Researcher: The target is bacterial biotin carboxylase, possibly a single domain of it: MKQVAANMAGTVFKVLVQAGDVVTAGQDLIVLESMKMEIPFAAEGAGKVAEVKVQVGDFVNEGDILVVLEE

The starting binder is this nanobody: QVQLVETGGGSVQAGDSLTLSCAASERISSNYLIGWYRQVPGKEREPVAALLVRKGETNYADSVEGRFTISRDNAKNTMYLRMSSLKPEDTAVYYCAAISLIISADNPSYWGQGTQVTVSS

A model of the two together, with the target as the first chain:
Amino acid sequence: MKQVAANMAGTVFKVLVQAGDVVTAGQDLIVLESMKMEIPFAAEGAGKVAEVKVQVGDFVNEGDILVVLEE
Amino acid sequence: QVQLVETGGGSVQAGDSLTLSCAASERISSNYLIGWYRQVPGKEREPVAALLVRKGETNYADSVEGRFTISRDNAKNTMYLRMSSLKPEDTAVYYCAAISLIISADNPSYWGQGTQVTVSS
């Protein structure tokens, strides 16, 4: 299991994956909004989404867990 | 390990212009958001301007829009913040940052040490 954490504060604008999805390296998982910019954050490597821990509208801080992946 | 070094800070009068530079020790890839943040003592650090390297998209905090411009010179590995029509409320320590868009220990985010900008009326 690998936890995917936010690298900055922001508001969750989009959630692009759901539990059970298979993702690849560089695939966008979550879009945060900060400074009126939509900022996509991507997976480092391939994996299967075990859990999505946030939803659209949530405020997150740096270090908050967004997604859990099975590797 | 990337190092970011801000230069160009100083004391100016309201209405003046000032350009900050942020030199990176190596090239910042398209996997980063690069930007400027500022901090007034006793307050939290706030975003000022950002450049999404992958798309070339820029945006600004409302308080600086129309007055500040972020830009980058890839050949010099240097980011800039051109500040015009400066106001006393722009007084702060300015930080440049490279924030990783890929979440892992192998793609860390980087912060500079800051440069003081002081705007007198």

Modeller: All the structures and binding effects we discuss are computed predictions, not experimental findings.

Researcher: Does the N59Q/L101W/S104P variant outperform the starting nanobody at binding?

Modeller: No, it is predicted to underperform by a wide margin. In the starting binder, N59 in CDR2 hydrogen-bonds to the backbone of target M35. In CDR3, L101 rests against target F41 and pairs its backbone with target A42, while S104 hydrogen-bonds to target E44. The variant cannot be placed reliably on the target, so its contacts are unknown. Tryptophan may crowd the interface or proline may distort the loop, but no single substitution can be blamed. The starting design remains the current lead.

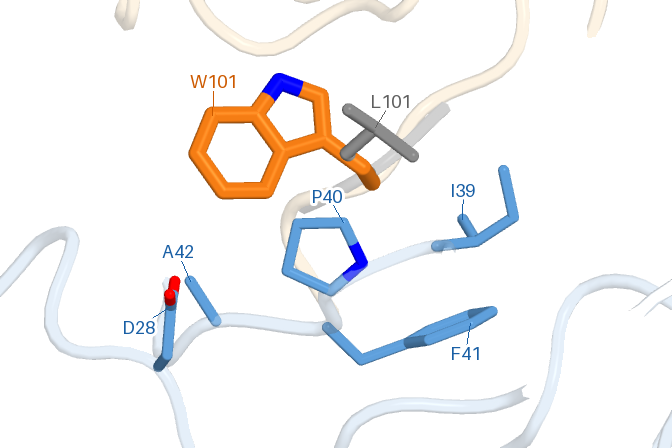
L101W is shown near target I39, F41 and A42, with the old side chain gray, the new one orange and target residues blue. These views use one predicted model apiece and draw its polar contacts as dashes; some don't hold up in repeat predictions, and the text doesn't count them.

Researcher: Tell me what L52I does to affinity for the target.

Modeller: It leaves predicted affinity about unchanged. Leucine and isoleucine at this CDR2 position both lie against target M37, which suggests that the flexible methionine accepts either hydrophobic shape. Binder L33 loses its contact with target M8 at no evident cost. The current lead keeps L52.

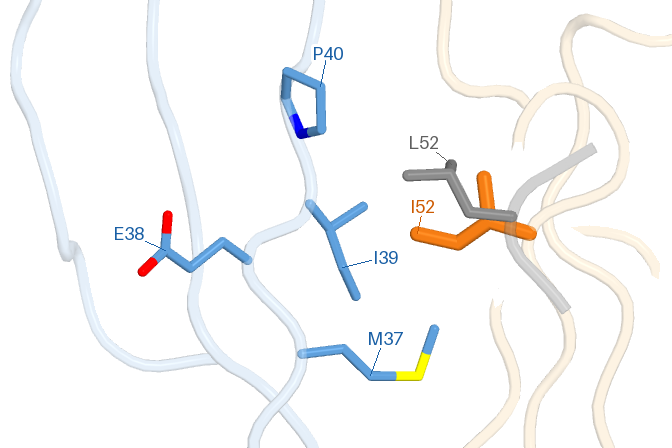
L52I is shown beside target M37, E38, I39 and P40.

Researcher: Does L52Y/S104R make the association less stable?

Modeller: Yes, the modelled association becomes less stable, and neither substitution is kept. Binder Y52 gives up leucine's contact with target M37 and only grazes target P40, and binder E57 also loses M37. R104 replaces serine's hydrogen bond to target E44 with a salt bridge. The lost packing may outweigh that charge pairing, although the two effects are not separated.

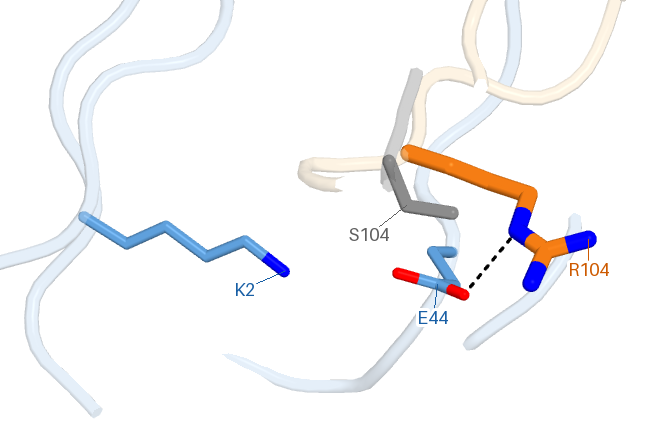
S104R is shown with target K2 and E44.

Researcher: Is binding gained or reduced with I103L?

Modeller: Gained, according to the prediction. This CDR3 residue keeps its backbone hydrogen bond with target A42 and its contacts with target V4 and F41, while trading target A5 for N7. Leucine is the same size as isoleucine but branches farther from the backbone, which may fit this hydrophobic patch better. The I103L variant becomes the current lead.

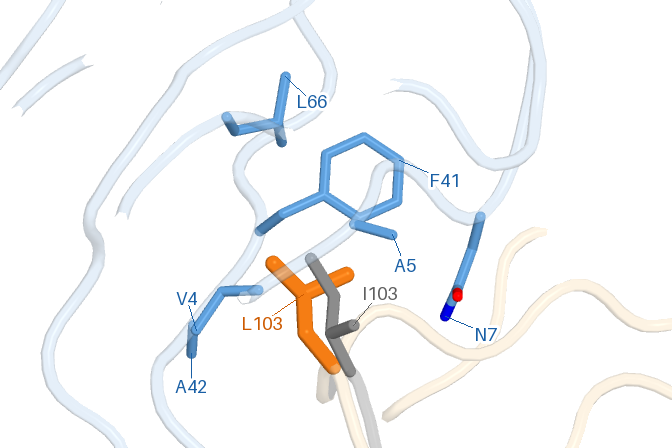
I103L is shown among target V4, A5, N7, F41 and A42.

Researcher: Does N59L/L101F make the nanobody bind better?

Modeller: No, it is predicted to bind far worse, and it is dropped. No dependable bound arrangement emerges to compare with the old contacts. Leucine cannot make the side-chain hydrogen bond that binder N59 offers target M35, and phenylalanine may be too bulky where binder L101 meets target F41. Both variants that alter these positions fare badly, but each alters both, so either position could be responsible.

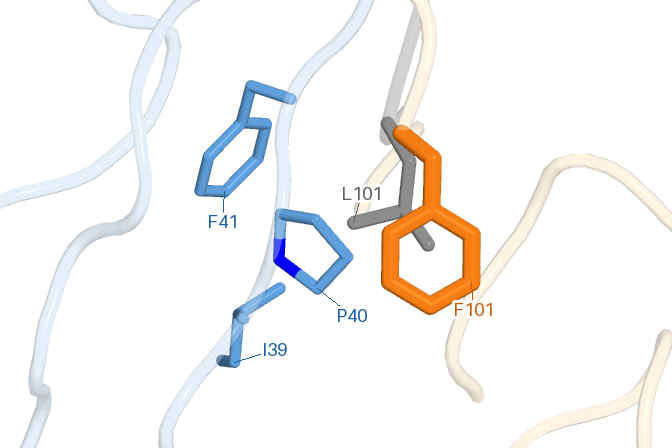
L101F is shown near target I39, P40 and F41.

Researcher: Does the A105E variant outperform the current lead?

Modeller: No, they are predicted to perform alike. Neither alanine nor glutamate at this CDR3 position holds a consistent contact with the target, so the added charge appears to have no partner in this variant. The current lead stays as it is.

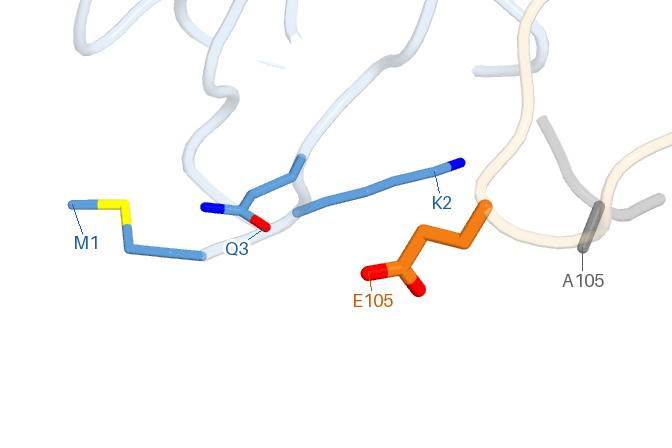
A105E is shown near target M1, K2 and Q3, with the old binder overlaid on the new pose.

Researcher: What does L103P/D106V do to affinity?

Modeller: It lowers predicted affinity, so both CDR3 substitutions are left behind. Binder P103 still touches target N7 and F41, but loses target V4 and the backbone hydrogen bond with A42. Proline has no backbone amide hydrogen to donate, making it a plausible cause. V106 removes a negative charge near target E44, binder R54 gains a salt bridge with target D28, and binder L101 reaches target I39, but these changes apparently do not compensate.

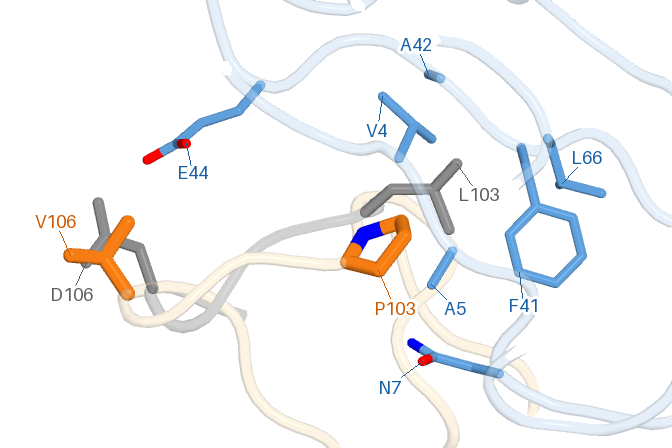
L103P/D106V is shown with target V4, N7, F41, A42 and E44.

Researcher: Does S30N/S100G destabilize the complex?

Modeller: No, computed stability is about the same. Binder position 30, in CDR1, has no lasting target contact with either residue. Position 100, in CDR3, hydrogen-bonds to target N7 through its backbone, which glycine does too. Nearby, binder I102 loses a hydrogen bond to target N7 as binder S109 gains one. Neither substitution is carried forward.

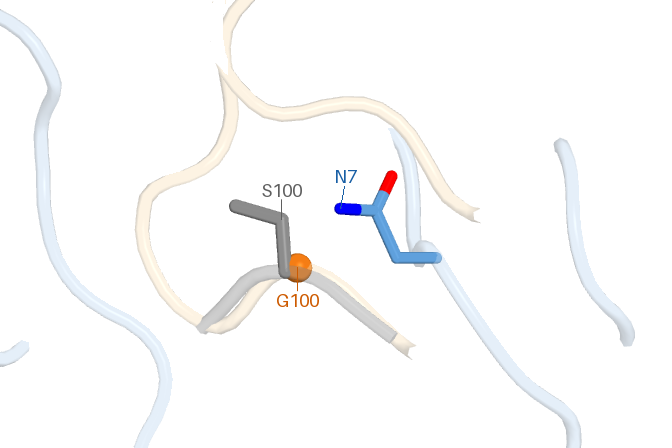
S100G is shown next to target N7.

Researcher: Is binding gained or reduced with G56N?

Modeller: Neither; predicted binding is essentially unchanged. This CDR2 position does not engage the target steadily before or after, so the new amide seems to have nothing to bond with there. The current lead keeps glycine.

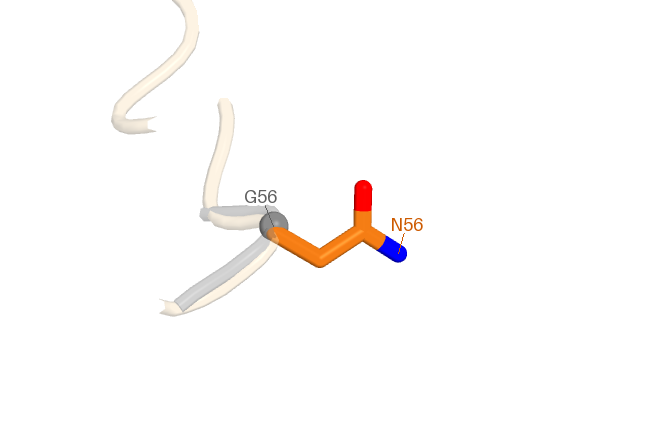
G56N is shown with no target residue close enough to be drawn.

Researcher: Does I99F/S104T/A105E improve binding?

Modeller: Yes, predicted binding goes up, and all three CDR3 substitutions join the current lead. Binder F99 lies against target N7 and M8 as isoleucine did, and aromatic rings generally pair well with methionine. T104 retains the contact with target E44. E105 now touches target K2, an opposite charge, though no salt bridge is modelled. Elsewhere, binder L33 gains target M35 and M37, while the hydrogen bonds from binder N59 to target M35 and from binder I102 to target N7 disappear. A105E was neutral alone, so the gain probably needs one or both of the other substitutions.

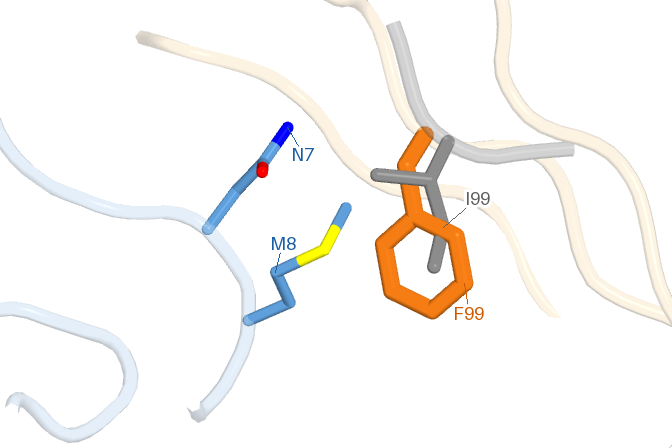
I99F is shown against target N7 and M8.

Researcher: Does L103F/N107W outperform the current lead?

Modeller: No, it is predicted to underperform severely, and it is discarded. Binder F103 keeps leucine's contacts, now target V4, L29 and F41, along with the backbone bond to A42, and adds packing against target A42 and L66. W107, also in CDR3, still lies against target A5 and N7 but loses asparagine's hydrogen bonds to them. Those lost bonds or the strain of fitting two large rings might explain the drop. More contact evidently need not mean a better fit.

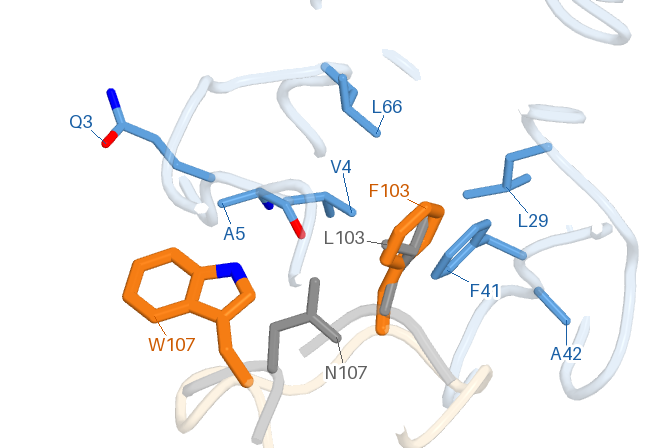
L103F/N107W is shown with target V4, A5, L29, F41, A42 and L66.

Researcher: Tell me what N107Q does to affinity.

Modeller: It leaves computed affinity about where it was, so binder N107 stays. The longer glutamine touches target N7 but loses the contact with target A5 and the hydrogen bonds to both, while binder L103 gains packing against target A42. Those hydrogen bonds therefore look dispensable, which makes bulk the likelier problem in L103F/N107W.

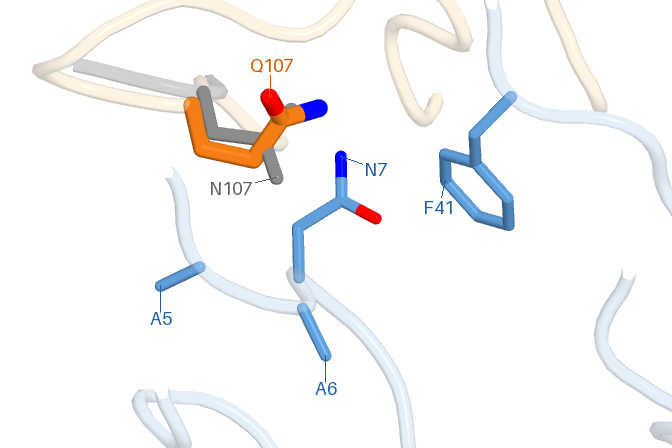
N107Q is shown near target A5, A6, N7 and F41.

Researcher: Does K55R/F99I/S109P make the association less stable?

Modeller: No, predicted stability is about the same, and the current lead is unchanged. Binder position 55, in CDR2, makes no consistent target contact either way. I99 keeps target M8 but loses N7. In CDR3, P109 settles against target N7 and E62, which serine only brushed. Binder N107 exchanges its earlier hydrogen bonds for one from its backbone to target N7. These substitutions could each be neutral, or a gain and a loss could cancel.

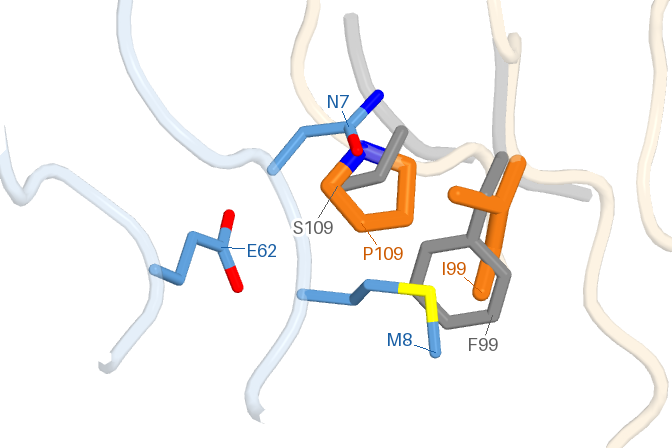
F99I/S109P is shown with target N7, M8 and E62.

Researcher: Is binding gained or reduced with S29D/S109P?

Modeller: Gained in the model, and this variant becomes the current lead. Binder P109 turns serine's glancing contact with target E62 into a firmer one, and binder N107 again switches to a backbone hydrogen bond with target N7. Proline may help by stiffening CDR3. Position 29, in CDR1, has no steady target contact as serine or aspartate, so proline is the more visible candidate, though a longer-range charge effect is possible. S109P brought no net gain alongside K55R/F99I, so the benefit may depend on keeping F99 or adding D29.

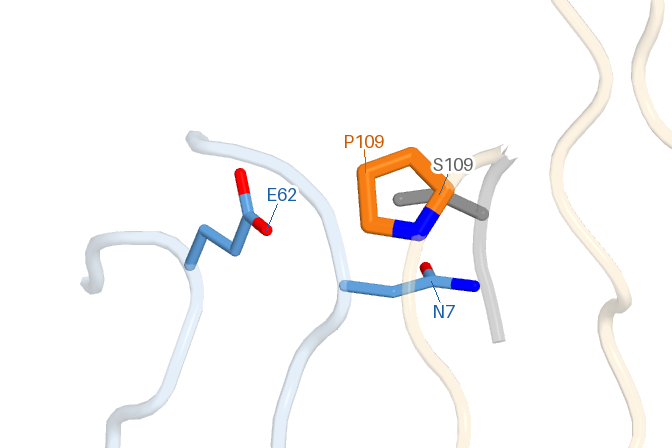
S109P is shown beside target N7 and E62.

Researcher: Does L103M make the nanobody bind better?

Modeller: No, predicted binding stays about the same. Methionine preserves the backbone bond with target A42 and the contacts with target V4, L29 and F41, and its side chain also reaches A42, L66 and V67. The cost of ordering a more flexible chain may offset that extra packing. The current lead keeps L103.

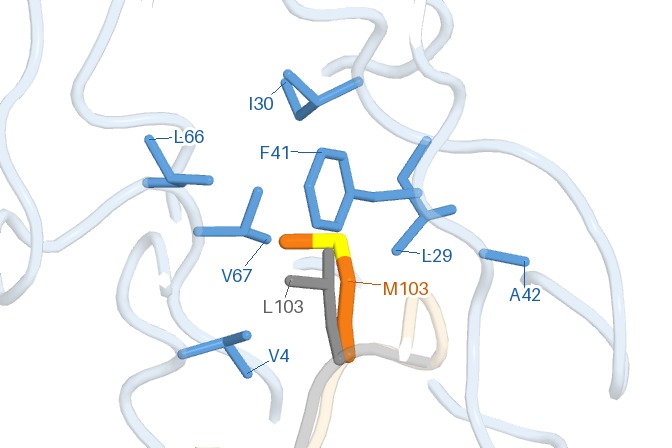
L103M is shown among target V4, L29, F41, A42, L66 and V67.

Researcher: Does the E57F/F99I/L103V variant outperform the current lead?

Modeller: No, its predicted binding falls far short, and it is not kept. In CDR2, F57 only skims target M37, where glutamate lay against it. I99 still meets target N7 and M8. The shorter V103 holds the backbone bond with target A42 but no longer reaches target L29. Binder L33, R54 and L101 lose target M35, D28 and I39, respectively. Polar contacts gained with target M35, K36 and E44 apparently cannot make up for the looser packing, though no one substitution can be singled out.

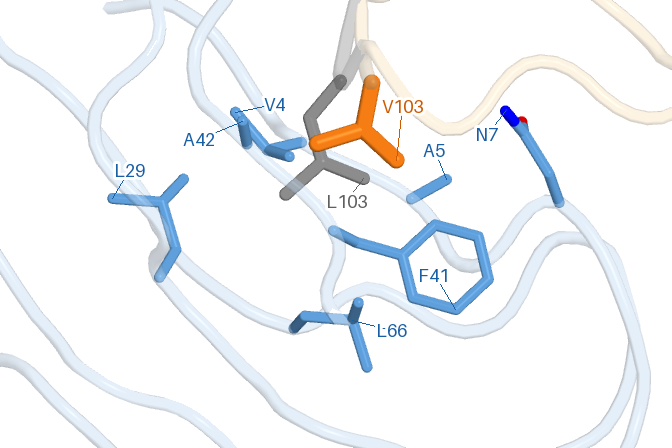
L103V is shown with target V4, L29, F41, A42 and L66.

Researcher: Which design is best overall?

Modeller: The one carrying S29D/I99F/I103L/S104T/A105E/S109P, which has a confidently modelled interface and is predicted to bind far better than the start.

Its sequence is: QVQLVETGGGSVQAGDSLTLSCAASERIDSNYLIGWYRQVPGKEREPVAALLVRKGETNYADSVEGRFTISRDNAKNTMYLRMSSLKPEDTAVYYCAAFSLILTEDNPPYWGQGTQVTVSS

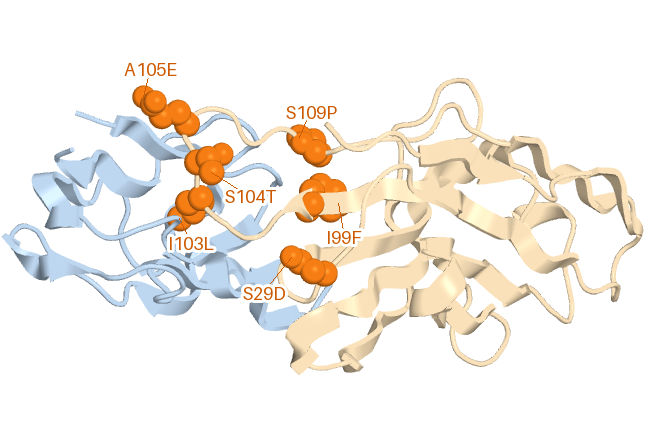
The whole final complex is shown with the target pale blue, the binder pale orange and the side chains that differ from the start as orange spheres.

Researcher: What does this target want from a binder?

Modeller: The predictions favor a CDR3 that pairs its backbone with target A42 through positions 101 and 103, and with target N7 through positions 100 and 107. Medium-sized hydrophobic side chains suit the adjoining surface: binder L101 covers target I39 and F41, and L103 covers target V4, L29 and F41. Leucine at 103 is the only gain isolated as a single substitution, and methionine does about as well. F99 against target N7 and M8, T104 by target E44, E105 by target K2 and P109 against target E62 are favored as parts of combinations.

Around target M35, K36 and M37, the best model retains packing from binder L33, P47, A50, E57 and N59. Salt bridges join binder D62 to target K36 and binder R54 to target D28.

The predictions disfavor changing binder N59 and L101 together. They also disfavor the combinations containing proline, valine or phenylalanine at 103, or large aromatics at 52, 57 or 107, although none of those substitutions is tested alone. Overall, they favor preserving the backbone pairing and refining side-chain shape over simply adding contacts.